# A minibinder against thymidylate synthase complementing protein

The starting design was a helical minibinder of 71 residues, modelled against thymidylate synthase complementing protein.

Target sequence: MIKIERTSVMNFENAIRGARNPMNSWNRMDSYYDGKGNFIMGPNDLNLAQRLARAGSDHRKFIRQIFVSVDFTAPLYWWKEYDTYKVATVANSTSTMHKIASKPFELEDFSYDHMNEKALASLKATIDVLEELRQEYLETKDKTIWYSMIQLLPSNYHQMRTCTLNYETLMNIYYARRTHKLQEWHDVCDWIASLPYAKELILAVEKKPAE

Starting design: QVSDSELADLEELYLQAVELLAELGKSPPNAPLAAAFSSRLNNASGMSSEDMREMLEAMIRILEARRRARQ

Folding the sequences together gives this model.
């Protein structure tokens, strides 16, 4: 299970202005911010941006300048795969190593939405042990108990990170992950498709396997 | 100064050239030419509108001829 919150899309205007530098066509800019701060792409800017994005990697570089900030709360097994997208990404995470004992372990701290009864029963038993170890650690400050919790912590434990990406990285994620086995990747791809002008700048780009 | 109509025409020529380069770049015999013209286009900043129009019209003529010869 993945939670996706606090999406902020930035720098559209500057990215479009940059895309007009080759032709000195700045006087044709027709985009604006509405009264709510949403970027509204005008028909001239949209025609330019969409046709450049479709024309290949040599012409779509401007989408690297469209940034997205978002909070992902996701299991560690998903973060392990997300971390392969190192180029042009930044993340600030909640601390697991330093804060593991700071609050009680609860079932909702873990992804279990696809577990059968046997796996769920084992998870609940594991959480009970983690909570016992947490209380013992708080009383004793014994670092061997802390290390036992770290080694026992299953990969479906949630971590929240504030991530910044660009539209080109999001395009690469979309095409690499939209057919993935993990539901978390489908949910992320649905979120990518919901971003401003994603249909025109990300989804309308010709599909390329592994590129 | 260049009129809004002239800028619109120039922009359409630019996008036509970009689209032809993308199409021909997929063809191995034409890929080196497409790469060279894409580089020339990317280094065109600072050109006058008149010089840009002449360059784009010449590129389109060459690229259209290459596309027709392939068909």
């Amino acid at each position: 299970m993945i939670k996706i919150e606090r999406t902020s899309v930035m720098n559209f205007e500057n990215a479009i202005r940059g895309a007009r530098n080759p032709m000195n066509s700045w006087n044709r800019m027709d985009s604006y911010y509405d009264g709510k701060g949403n970027f509204i792409m005008g028909p001239n800017d949209l025609n330019l941006a969409q046709r450049l994005a479709r024309a290949g990697s040599d012409h779509r570089k401007f989408i690297r300048q469209i940034f997205v900030s978002v909070d992902f709360t996701a299991p560690l097994y998903w973060w392990k795969e997300y971390d392969t997208y190192k180029v042009a990404t930044v993340a600030n995470s909640t601390s697991t190593m330093h804060k593991i004992a700071s609050k009680p372990f609860e079932l909702e701290d873990f992804s279990y939405d696809h577990m059968n009864e046997k796996a769920l029963a084992s998870l609940k038993a594991t959480i009970d042990v983690l909570e016992e170890l947490r209380q013992e650690y708080l009383e004793t400050k014994d670092k061997t108990i802390w290390y036992s919790m770290i080694q026992l912590l299953p990969s479906n434990y949630h971590q929240m990170r504030t991530c910044t990406l660009n539209y080109e990285t999001l395009m690469n994620i979309y095409y690499a992950r939209r057919t993935h086995k993990l539901q978390e990747w489908h949910d992320v791809c649905d979120w990518i498709a919901s971003l401003p002008y994603a249909k025109e700048l990300i989804l309308a780009v010709e599909k390329k396997p592994a590129e | 100064q260049v009129s809004d109509s002239e800028l619109a025409d120039l922009e359409e020529l630019y996008l036509q050239a970009v689209e032809l380069l993308a199409e021909l770049g997929k063809s191995p015999p034409n890929a080196p030419l497409a790469a060279a013209f894409s580089s020339r286009l990317n280094n065109a900043s600072g050109m006058s509108s008149e010089d840009m129009r002449e360059m784009l019209e010449a590129m389109i003529r060459i690229l259209e001829a290459r596309r027709r010869a392939r068909q």

The binder sat mainly on its first helix. Its L10, Y14, L15, V18 and A22 covered a largely nonpolar surface formed by target M23, L48, L52, A55 and H59, while its L7 lay against target R28. Binder E11 formed salt bridges with target R20 and R28, and binder E12 and E19 paired with target R51. From the third helix, M52 and L56 also reached target M23.

Every structure, and every gain, loss or tie described here, is a computational estimate rather than a measurement. Each candidate was built on the incumbent, the best design up to that point.

## Candidate 1

With V to N at position 18 and S to Q at position 38, predicted association was disfavored relative to the incumbent. Binder V18 had rested against target H59, which S38 only grazed. Both new amides hydrogen-bonded to that histidine, but binder Y14 lost target L52. The new bonds may not have repaid the cost of burying polar groups.

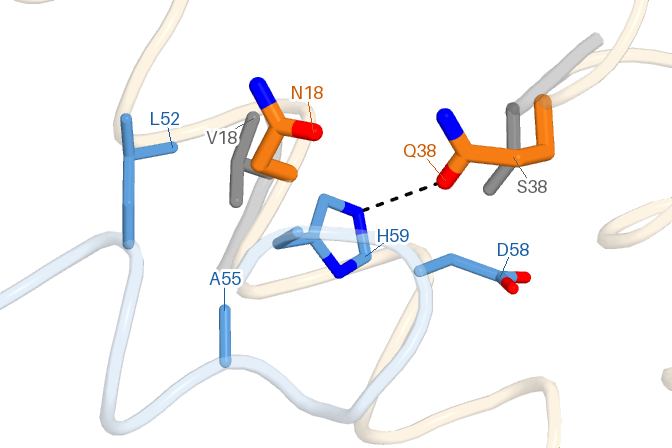
Binder changes V18N and S38Q near target L52, A55, D58 and H59, with old side chains gray, new ones orange and target residues blue. Dashes in these pictures mark polar contacts in a single prediction; some don't hold up in repeat predictions, and the text doesn't count them.

## Candidate 2

The predicted affinity conferred by E to N at position 12 and E to S at position 19 trailed the incumbent's. Both glutamates had formed salt bridges with target R51. Binder N12 made no lasting contact and S19 offered only a hydrogen bond, so the arginine probably missed its charged partners.

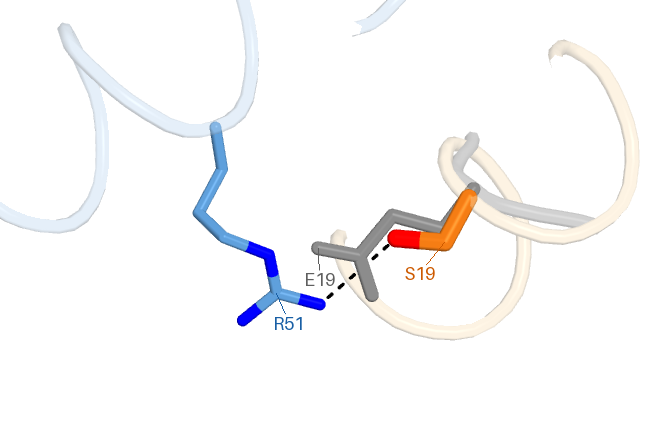
Binder change E19S beside target R51.

## Candidate 3

Under V to I at position 2, L to M at position 7 and A to S at position 58, predicted binding was better. Binder M7 kept the leucine's contact with target R28 and added target S25, while positions 2 and 58 stayed off the interface. No change could be credited alone, and all three were carried into the new incumbent.

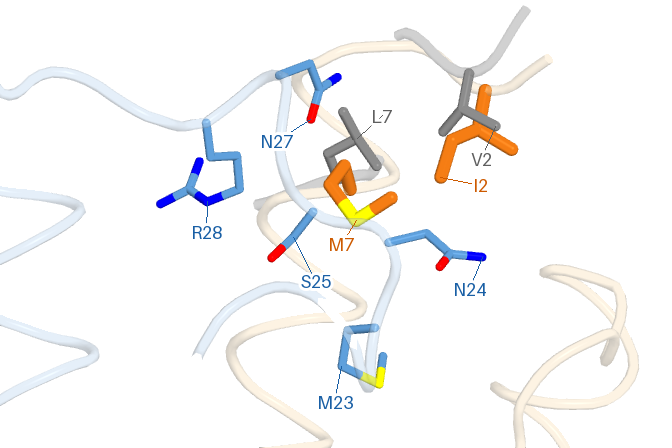
Binder changes L7M and V2I, with target M23, N24, S25, N27 and R28.

## Candidate 4

The variant with L to Y at position 15 and S to R at position 38 was, as modelled, a far weaker binder. Binder L15 had nestled among target L48, R51 and L52; the tyrosine no longer reached L52, perhaps fitting that space poorly. Binder R38 turned a glancing contact into a salt bridge with target D58, without rescuing the design.

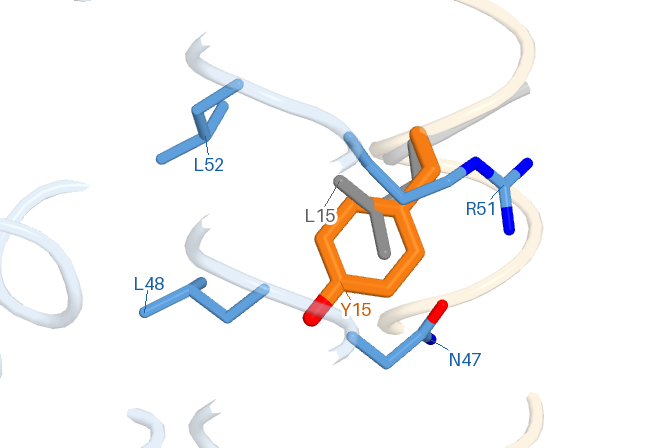
Binder change L15Y among target N47, L48, R51 and L52.

## Candidate 5

The form with E to S at position 19 and M to L at position 52 performed worse than the incumbent in prediction. Binder L52 touched target M23 as the methionine had, but S19 gave up the salt bridge to target R51. That lost charge pairing was the likelier cause.

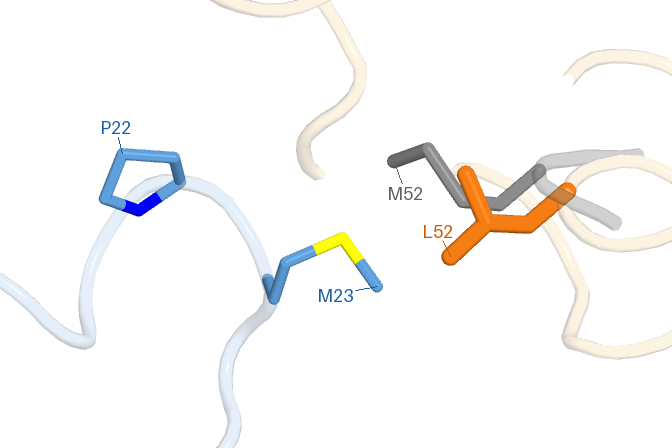
Binder change M52L beside target P22 and M23.

## Candidate 6

Changing E to D at position 11 and M to L at position 52 probably loosened binding, according to the prediction. Binder D11 kept the salt bridges to target R20 and R28 and the hydrogen bond to target S25, and position 52 still met target M23. The contacts did not explain the decline.

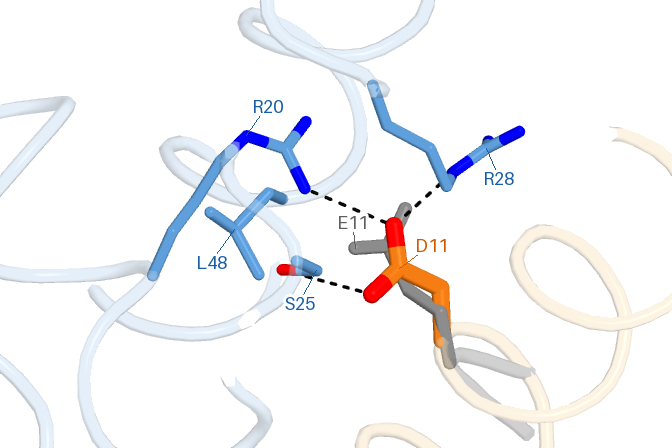
Binder change E11D among target R20, S25, R28 and L48.

## Candidate 7

For the binder carrying D to G at position 4, A to P at position 8 and L to K at position 10, predicted association was about on par with the incumbent. Binder position 4 lost a hydrogen bond to target N27, and M7 lost target S25 and R28. Binder K10 traded nonpolar contact with target M23 for a hydrogen bond to its backbone, and binder D9 paired with target R28. Gains and losses seemingly cancelled, and the incumbent stayed.

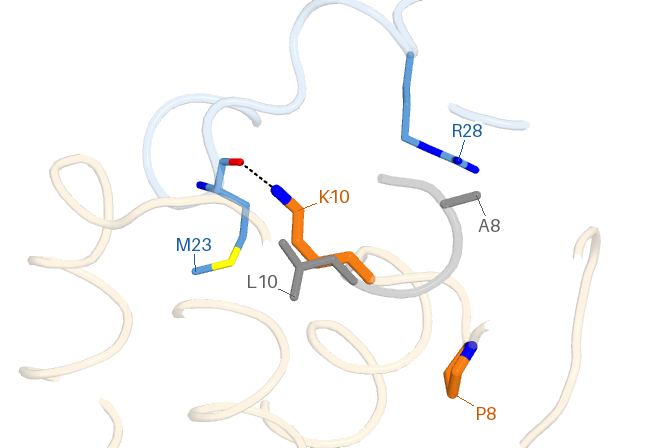
Binder changes L10K and A8P near target M23 and R28.

## Candidate 8

The expected affinity with M to L at position 7, V to N at position 18 and E to D at position 19 fell far below the incumbent's. The original residues had met target S25 and R28, H59, and R51 respectively. No reliable binding arrangement emerged. Leucine had served at position 7 in the start, so suspicion fell more on the other changes.

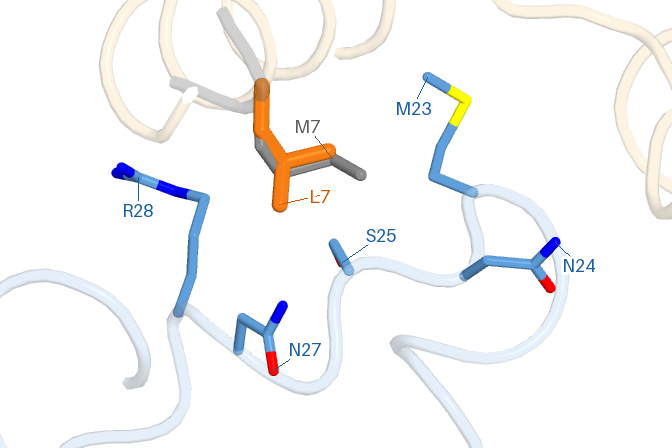
Binder change M7L, with target M23, N24, S25, N27 and R28.

## Candidate 9

Under E to D at position 11, E to A at position 19 and K to D at position 26, predicted binding was much worse. The binder could not be placed with confidence. The old side chains had all formed salt bridges, to target R20 and R28, R51, and E206 respectively. Shortening, removing and reversing those charged groups together was plausibly too disruptive.

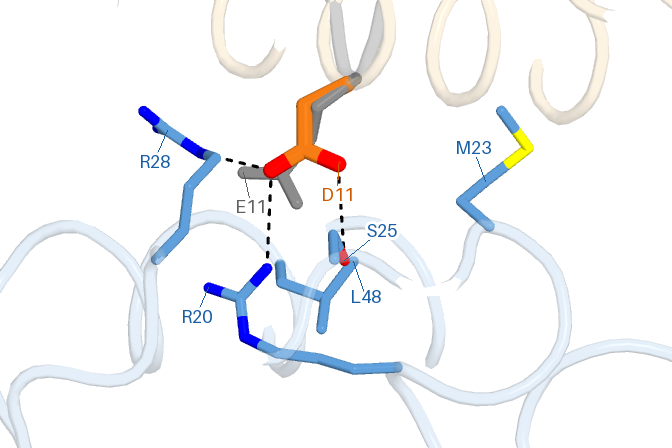
Binder change E11D, with target R20, M23, S25, R28 and L48.

## Candidate 10

The variant with L to F at position 10, E to Y at position 11 and L to S at position 15 looked far weaker in modelling. Its position on the target was uncertain. Binder L10 had touched target M23, but the likelier losses were binder E11's charge between target R20 and R28, and binder L15's nonpolar bulk against target L48 and L52.

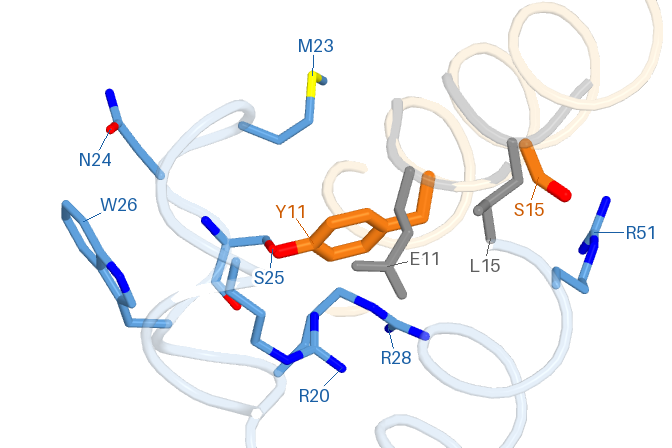
Binder changes E11Y and L15S, laid onto the earlier design's pose, with target R20, M23, N24, S25, W26, R28 and R51.

## Candidate 11

The form with E to A at position 12 and E to D at position 19 was predicted to perform worse than the incumbent. Binder A12 lost the salt bridge to target R51, though D19 kept its own. Binder E11 also lost its hydrogen bond to target S25, and binder L15 left target L52. One shortened acid seemed a poor substitute for the flanking glutamates.

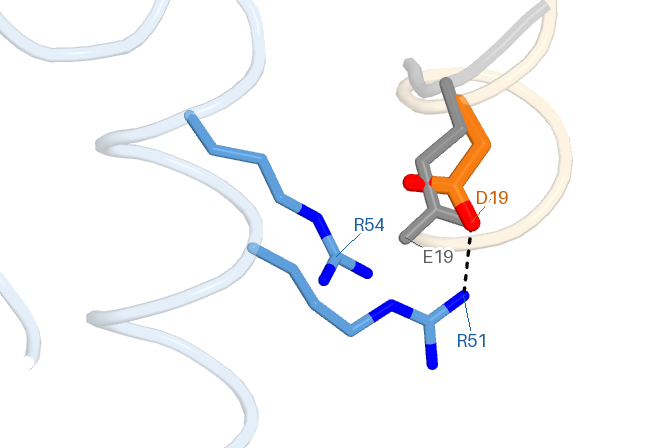
Binder change E19D near target R51 and R54.

## Candidate 12

Changing A to G at position 34 and A to K at position 35 probably tightened binding, as computed. Neither second-helix position held a persistent target contact before or after, although binder K26 gained a salt bridge with target D58. Any benefit may have been indirect. Both changes entered the incumbent.

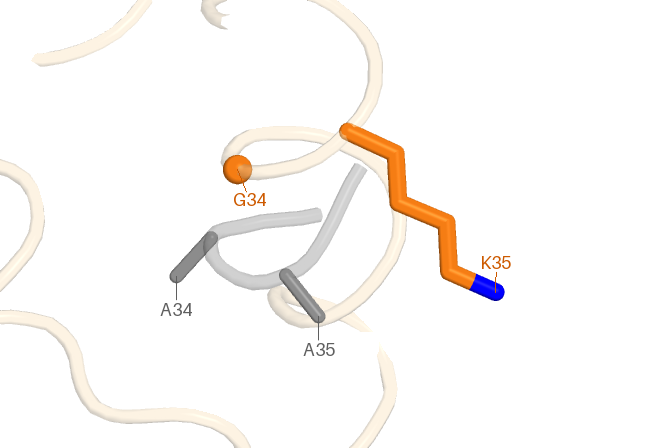
Binder changes A34G and A35K, with no target residue close enough to draw.

## Candidate 13

With D to Y at position 4, M to H at position 7 and Y to L at position 14, predicted association was strongly disfavored. No dependable pose was found. Binder D4 had only brushed target N27 and R28, whereas M7 had lain against target S25 and R28, and Y14 against target M23. Losing the aromatic cover there may have contributed.

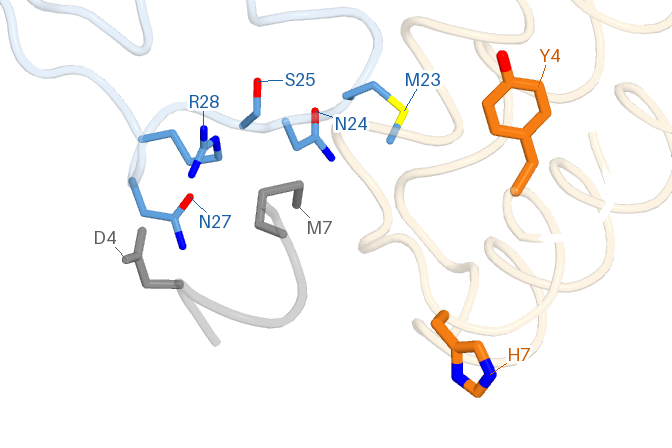
Binder changes M7H and D4Y, laid onto the earlier design's pose, with target M23, N24, S25, N27 and R28.

## Candidate 14

The computed affinity conferred by E to Y at position 19, E to M at position 23 and K to R at position 26 trailed the incumbent's by a wide margin. Binder R26 preserved the salt bridge to target D58, and the new methionine reached target P209. Binder Y19, however, abandoned target R51, again suggesting a need for glutamate there.

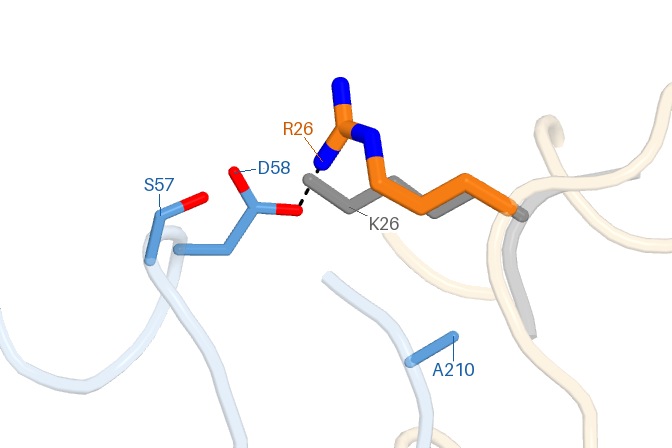
Binder change K26R near target S57, D58 and A210.

## Candidate 15

Under M to L at position 7, S to G at position 45 and M to K at position 52, predicted binding was better. Binder L7 retained target S25 and R28, while G45, in a loop, gained a backbone hydrogen bond to target N24. Binder K52 still lay against target M23 but added hydrogen bonds to target N24 and the backbone of target P22 and M23. Lysine plausibly suited this spot by combining a nonpolar stem with a hydrogen-donating tip.

Binder Y14 and V18 also gained target L52, while binder K26 lost target D58. The three changes were carried forward together, their individual shares unknown.

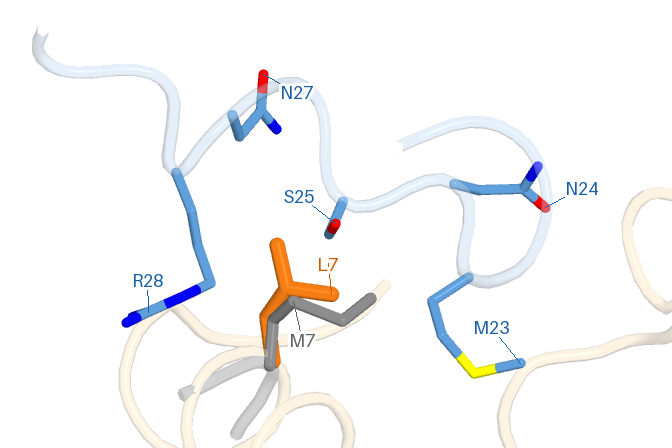
Binder change M7L alongside target M23, N24, S25, N27 and R28.

## Candidate 16

The variant with L to R at position 7 and L to I at position 15 was seemingly a weaker binder in the model. Binder R7 exchanged target S25 for N27 and put a positive charge beside target R28. Binder I15 kept target L48 and R51 but, like the earlier tyrosine, missed target L52. Either could have hurt.

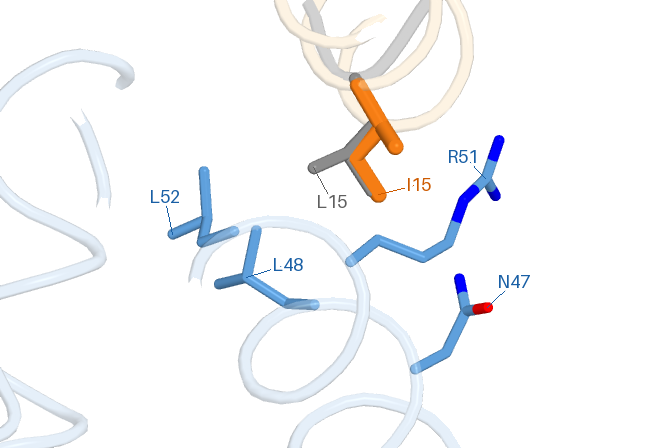
Binder change L15I among target N47, L48, R51 and L52.

## Candidate 17

The form with V to Y at position 18 and L to M at position 21 performed far worse in prediction. Binder Y18 touched target L52 and H59 as the valine had, and position 21 still only skimmed target H59. The contacts left the drop unexplained, though crowding by the larger ring was possible.

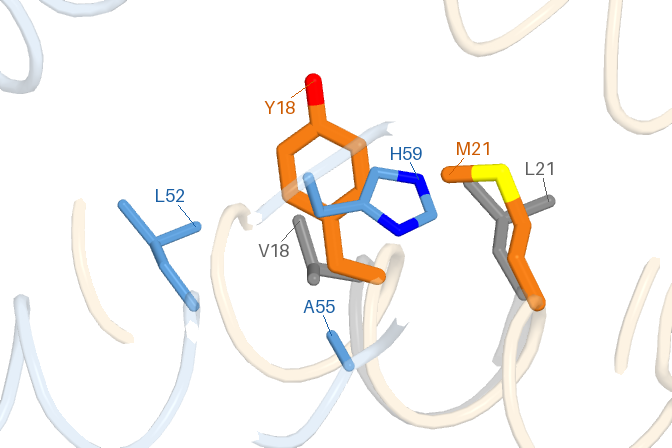
Binder changes V18Y and L21M near target L52, A55 and H59.

## Candidate 18

Changing E to V at position 12, A to L at position 22 and K to E at position 35 was expected to loosen binding greatly. The model settled on no trustworthy placement. In the incumbent, binder E12 paired with target R51, A22 sat against target A55, and K35 by now paired with target D58. Lost attraction, crowding and charge repulsion, respectively, were all plausible causes.

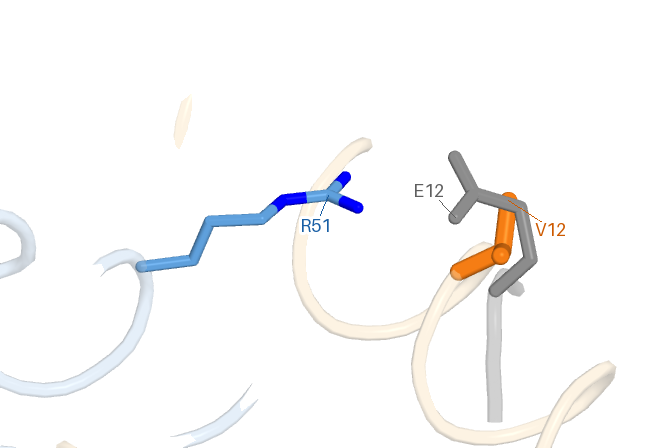
Binder change E12V, laid onto the earlier design's pose, beside target R51.

## What the predictions favor

The best design overall was candidate 15, which had a confidently modelled interface and was predicted to bind far better than the start. It carried V2I, A34G, A35K, S45G, M52K and A58S, with position 7 back at leucine.

Final design: QISDSELADLEELYLQAVELLAELGKSPPNAPLGKAFSSRLNNAGGMSSEDKREMLESMIRILEARRRARQ

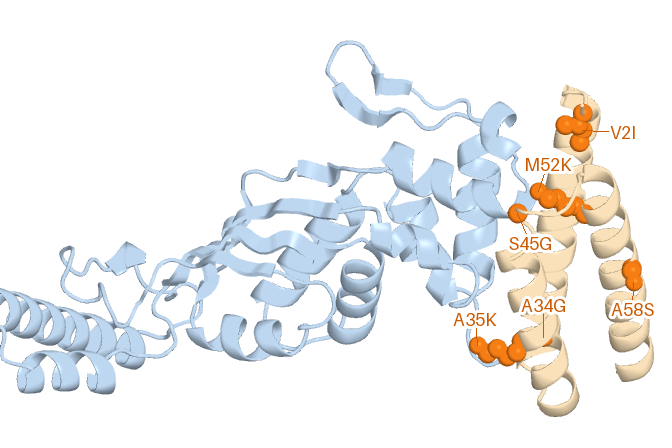
The whole final complex, with the target pale blue, the binder pale orange and side chains that differ from the start as orange spheres.

Because changes always came in groups, preferences at single positions remain inferences. The predictions favored a first helix with glutamate at position 11, facing target R20 and R28, and at positions 12 and 19, flanking target R51. Alongside these, they favored binder L10 and Y14 over target M23, L15 against target L48 and L52, and compact V18 and A22 by target H59 and A55. Position 7 accepted leucine or methionine.

Around this core, the favored design used binder K52 and G45 to hydrogen-bond with the target's P22 to N24 stretch, and binder K35, S38 and N42 to engage target D58 and H59.

The predictions argued against shortening or neutralizing the glutamates, replacing L15, putting polar or bulky residues at position 18, and placing like charges beside target R28 or D58. New polar contacts did not make up for disturbing the first helix's core.